# Tuning a minibinder against human Protocadherin-16

A phenylalanine on a strand of the target, a cadherin domain of human Protocadherin-16, marked the middle of the site. The 92-residue starting minibinder paired its second strand with that strand and gathered side chains around the ring. No design was made or assayed; every structure and outcome here was computed.

Target sequence: LAVAENQPPGTSVGRVFATDRDSGPNGRLTYSLQQLSEDSKAFRIHPQTGEVTTLQTLDREQQSSYQLLVQVQDGGSPPRSTTGTVHVAVLDLNDNSPTF

Starting binder: SDNREYYGPQLQIDLDTGDAWNIYIVVDNDTGKKYAQAFDDETREELYEVELDIDFDVTDVTDYFWDFDDGIFYLEINGTTYRFRERRVDDQ

Here is the predicted structure of the unmutated complex.
Amino acid sequence: LAVAENQPPGTSVGRVFATDRDSGPNGRLTYSLQQLSEDSKAFRIHPQTGEVTTLQTLDREQQSSYQLLVQVQDGGSPPRSTTGTVHVAVLDLNDNSPTF
Amino acid sequence: SDNREYYGPQLQIDLDTGDAWNIYIVVDNDTGKKYAQAFDDETREELYEVELDIDFDVTDVTDYFWDFDDGIFYLEINGTTYRFRERRVDDQ
């Protein structure tokens, strides 16, 4: 994922969608950011949709990349959880275009 | 000039392997065709593409998901799910 620096808090970064081979019958996973991660304090994730938004204005000079520890919990009995790593690059431009 | 519009991304993570892809819906304004494209999250290289050969407005898309094991892209539009099977594409 990537987000431009100097954007207002609440800027959408993108959406995380995790897959699980066991595919719980409800299929609905619950997303959270591991609260002990220092990098995760700058972002939040929607527990149902996986949408990632900023909580603060990012400054690429201060920090150019973030590693978010996304905890994904299934609806099993008992519920299982797995942690995935999400990389967020802070872009120097206000251009989020995927021009590669 | 760039005549393609990119919508997204959605980062899809396989929790069993740790693989991750940035998935976009792409509108090619030169041809009017639409595609789903998956880029490797680490290398940023395009790995997969499938043509979305139905007529729809991208703003009506409610969800999408890529089954890379079976080579099927799922697109949900207003509660209706469409399936697009990858053709076998030479990666070279």

Swaps always refer to the binder. Each variant was built on the running best, initially the starting design, and compared with it.

## 1. Q10M/I13L/W21Y/Y24G

Q10M/I13L/W21Y/Y24G ranked level with the start and was not kept. On strand 2, M10 traded a hydrogen bond to target R15 for packing, while L13 added target A18 and V86. On strand 3, G24 lost target P98, and position 21 still had no steady partner. Binder D69 gained a salt bridge to target R21, so gains and losses may have cancelled.

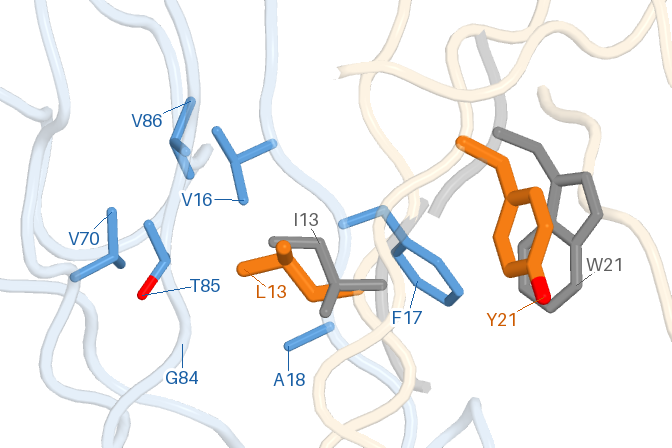
I13L and W21Y are shown with target V16, A18 and V86, with old side chains gray, new ones orange and target residues blue. Each close-up shows one of several predicted models, with close polar atoms joined by dashes; the text follows the consensus of the predictions, so the two can differ.

## 2. Q12K/D14H

Predicted binding was weaker with Q12K/D14H. On strand 2, Q12 had rested against target F17 and T19, and D14 had grazed T19. The variant could not be placed reliably, leaving neither swap individually to blame.

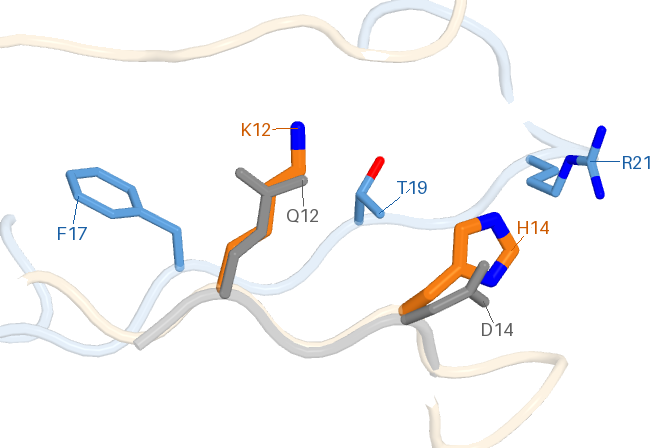
Q12K and D14H are shown with target F17, T19 and R21.

## 3. D14H/F65M

D14H/F65M scored below the running best. Binder F65, on strand 6, had leaned on target F17. Losing that aromatic contact may have hurt, but D14H was present again and the new geometry was uncertain.

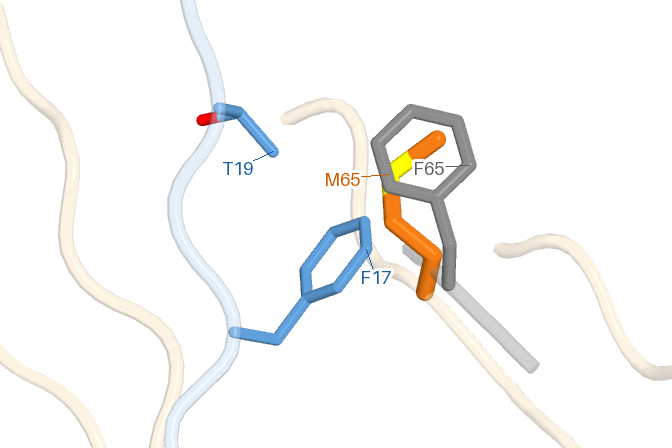
F65M appears beside target F17 and T19.

## 4. F39L

F39L left the ranking essentially unchanged and was set aside. The smaller leucine on strand 4 lost the ring's contact with target F100, suggesting that this contact contributed little.

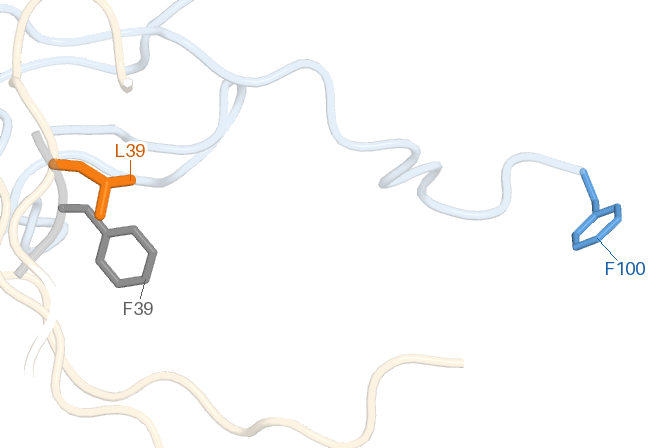
F39L is shown with target F100.

## 5. D2L/Y6I/P9Y/D14H

D2L/Y6I/P9Y/D14H ranked lower. Binder D2 had lacked a steady partner, Y6 had brushed target P98, and the loop residue P9 had skimmed target L1, G14 and R15. No dependable arrangement emerged. All three variants containing D14H fared worse, which cast suspicion on it without isolating it.

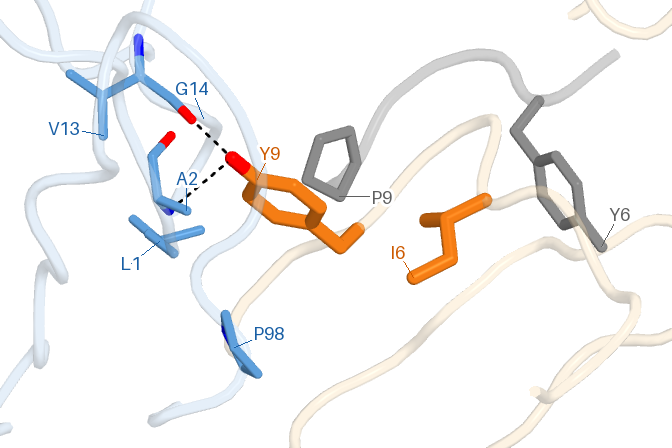
P9Y and Y6I appear with target L1, G14 and P98.

## 6. I13T

I13T was predicted to destabilize the complex. Binder I13 had contacted target V16 while its backbone paired with target F17 and T19. Threonine is smaller and more polar, so it probably supported this hydrophobic seam poorly, although no trustworthy structure was available to confirm that.

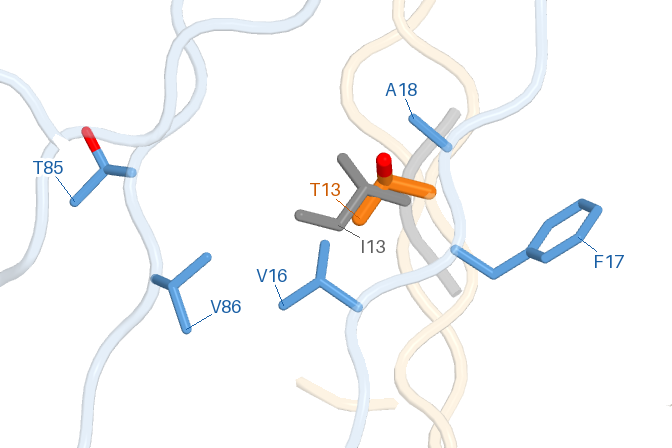
I13T is shown among target V16, F17, A18 and V86.

## 7. Q10V/I13D/F39M

Q10V/I13D/F39M ranked worse, and its placement was unresolved. Valine could not reproduce the side-chain hydrogen bond from Q10 to target R15, and F39M removed the ring beside target F100. A charged aspartate near target V16 was a plausible cause, consistent with I13T, but the swaps were not separated.

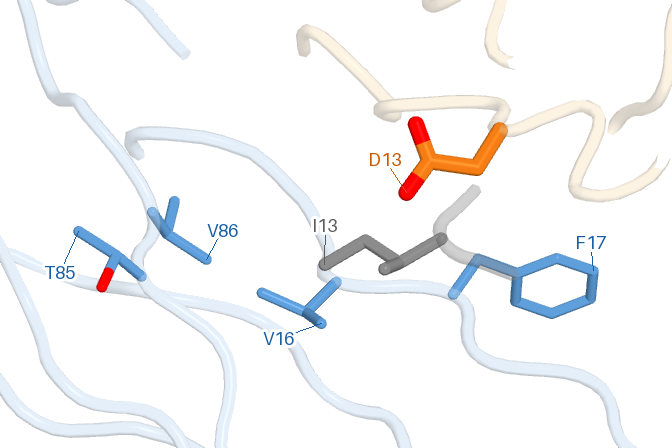
I13D appears with target V16, F17 and V86.

## 8. Q10M/L11F/I13L/L15R

Q10M/L11F/I13L/L15R scored about even, so the start remained the running best. The new loop arginine formed salt bridges with target D20 and D74 but lost leucine's contact with target V72. Binder F11 exchanged target L1 for V16, L13 shifted from target V16 to A18, and M10 lost the hydrogen bond to target R15. Together, the changes brought no net benefit despite the added charge pairs.

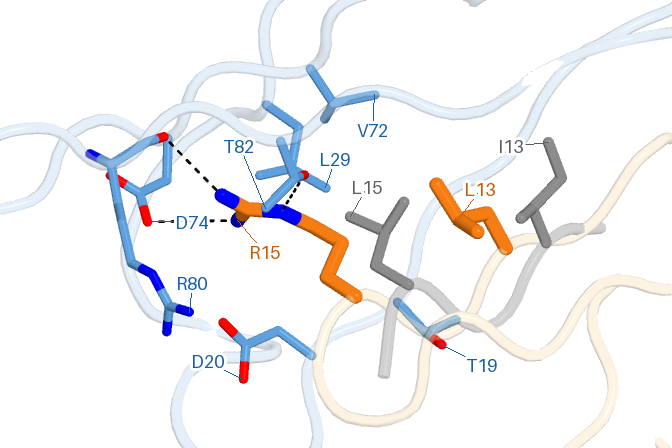
L15R and I13L are shown with target D20, V72, D74 and T82.

## 9. G8L/L15M

With G8L/L15M, predicted binding was stronger, and the variant became the running best. Binder M15 kept target A18, T19 and V72 and reached L29 in place of T82. Binder D14 and D69 gained salt bridges to target R21. The longer, flexible methionine may have fitted this pocket better, though L8, without a steady target contact, could have influenced its own loop.

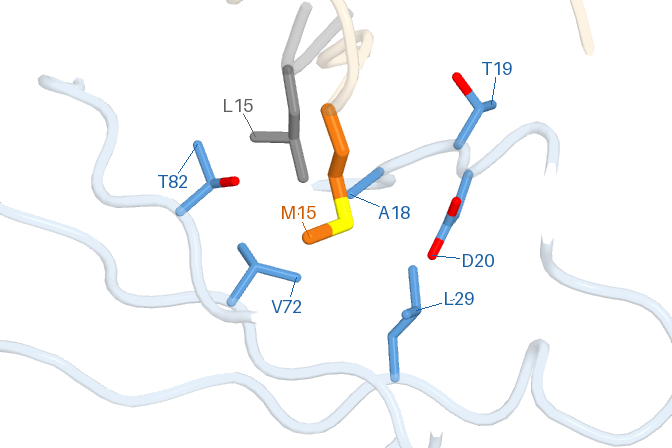
L15M appears among target A18, T19, L29, V72 and T82.

## 10. D41E

D41E made no appreciable difference to the ranking and was dropped. Either acid at this loop position only grazed target T85 and H87, so extra length found no new partner. Binder L11 and N22 lost their contacts with target L1 at little apparent cost.

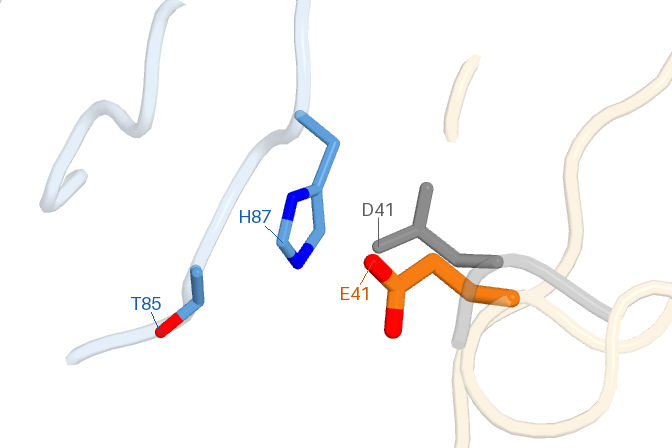
D41E is shown beside target T85 and H87.

## 11. Q12M

Q12M scored below the running best. Glutamine had lain against target F17, and the methionine variant gave no reliable binding geometry. Methionine can also sit against a ring, so the contacts did not explain the result.

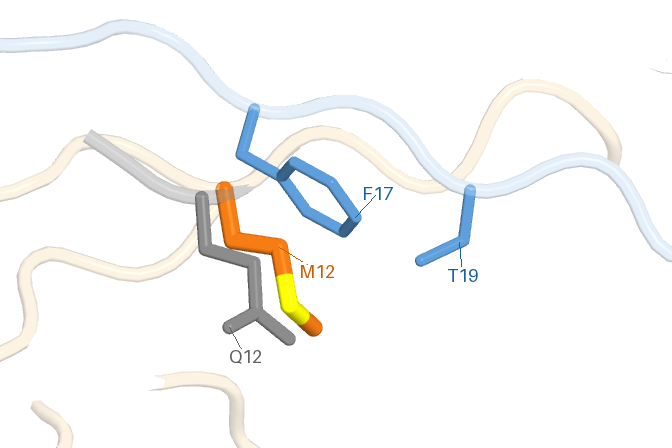
Q12M appears with target F17 and T19.

## 12. I13L/D41T

I13L/D41T roughly tied with the running best and was not carried forward. Binder L13 preserved the strand pairing while exchanging target V16 for G84. T41 made no lasting contact, and binder N22 lost its hydrogen bond to target L1.

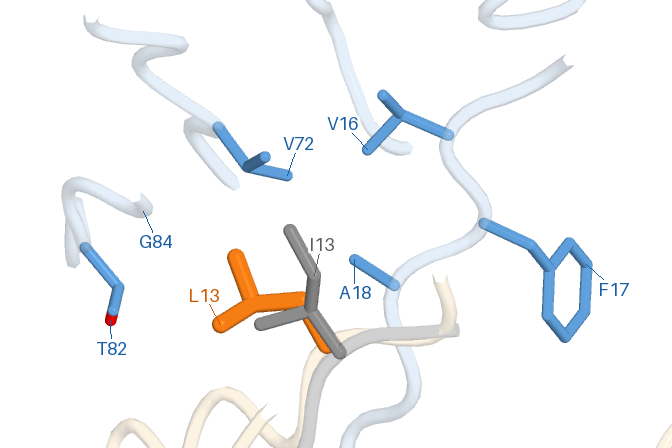
I13L is shown with target V16, A18 and G84.

## 13. D41N

D41N was predicted to stabilize the complex and joined the running best. Where aspartate had only brushed the surface, asparagine hydrogen-bonded to the backbone of target T85. Its amide can donate a hydrogen bond, unlike either carboxylate, and reaches farther than threonine, which may explain the preference. Meanwhile, binder P9 met target L1 as binder L11 and N22 released it.

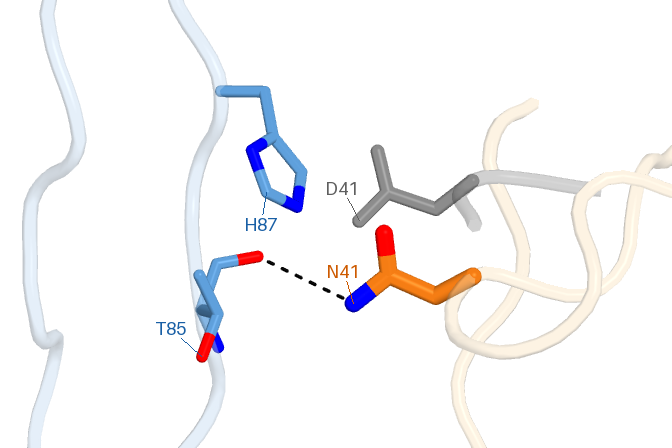
D41N appears beside target T85 and H87.

## 14. Q10M/L11M/I13L

Q10M/L11M/I13L ranked higher and was kept. M10 stayed against target R15 and F17, M11 added target V86, and L13 moved from target V16 to G84. Binder M15 also gained a hydrogen bond to target T82. Q10M and I13L had appeared in neutral variants, hinting that L11M helped fill the seam, but those backgrounds differed and the credit belonged to the set.

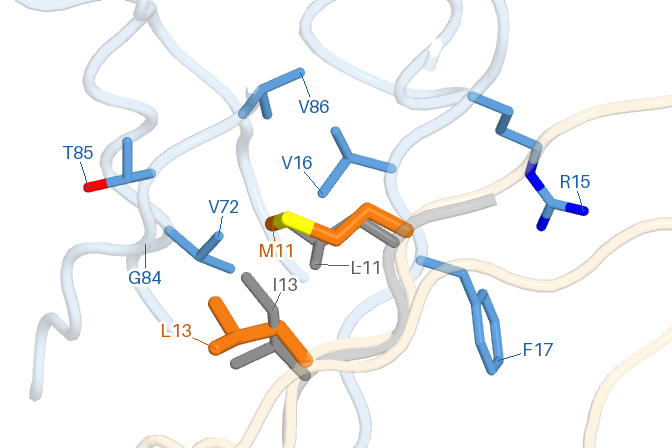
I13L and L11M are shown with target V16, F17, G84 and V86.

## 15. D2P/E5T/D19E/Y64D

D2P/E5T/D19E/Y64D scored above the running best and replaced it. On strand 6, Y64 had scarcely reached target R15, whereas D64 formed a salt bridge and a backbone hydrogen bond with it. Binder Y24 also regained target P98. Charge pairing was the likeliest explanation, although the other three swaps, which had no steady contacts, could have acted indirectly.

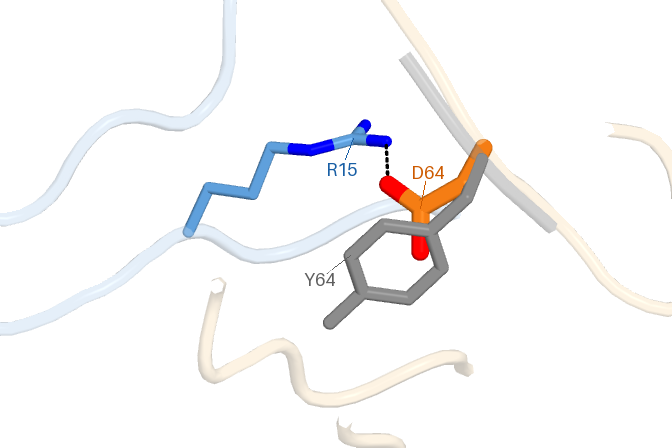
Y64D appears with target R15.

## 16. M11F/M15R

Predicted binding weakened with M11F/M15R, and the pair was discarded. Binder F11 added target T85, and the new arginine bridged to target D20 and D74. However, it also sat near the positive target R80, while binder D16 lost its salt bridge to target R21, and binder Q12 and L13 lost target T19 and G84, respectively. Repulsion and disturbed packing may have outweighed the gains.

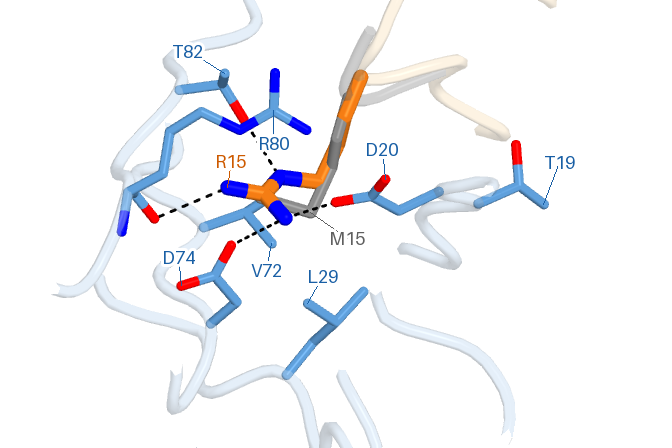
M15R is shown among target D20, L29, D74 and R80.

## The final design and what the target wants

Variant 15 was the overall best and ranked far above the start. It carried D2P/E5T/G8L/Q10M/L11M/I13L/L15M/D19E/D41N/Y64D.

Final binder: SPNRTYYLPMMQLDMDTGEAWNIYIVVDNDTGKKYAQAFDNETREELYEVELDIDFDVTDVTDDFWDFDDGIFYLEINGTTYRFRERRVDDQ

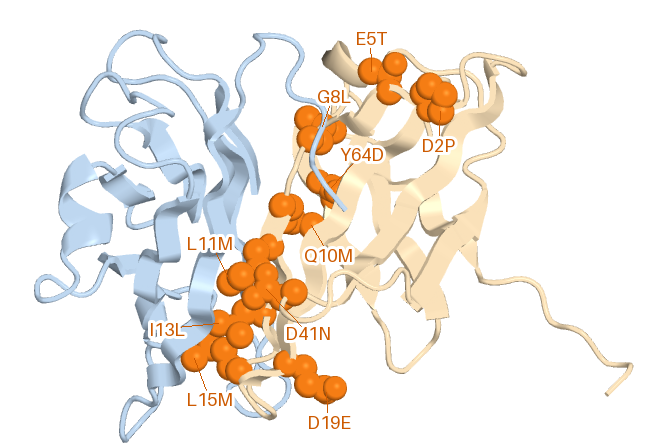
The final complex is shown with the target pale blue, the binder pale orange and side chains that differ from the start as orange spheres.

The predictions favored a binder strand paired with the backbone of target R15, F17 and T19, supported by hydrophobic side chains: methionine at 11, leucine or isoleucine at 13, and methionine at 15 reaching target L29 and V72. Binder M10, Q12 and F65 surrounded target F17. Around that core, the best design placed asparagine at 41 against the backbone of target T85, acids at 63 and 64 toward target R15, and acids at 14, 16 and 69 toward target R21.

The predictions argued against threonine at binder position 13 and methionine at 12, each tested alone. With less certainty, because they came in combinations, they also disfavored Q12K, I13D, D14H and F65M. Phenylalanine at 11 together with arginine at 15 never improved the ranking, and flexible, uncharged methionines were the preferred pair there.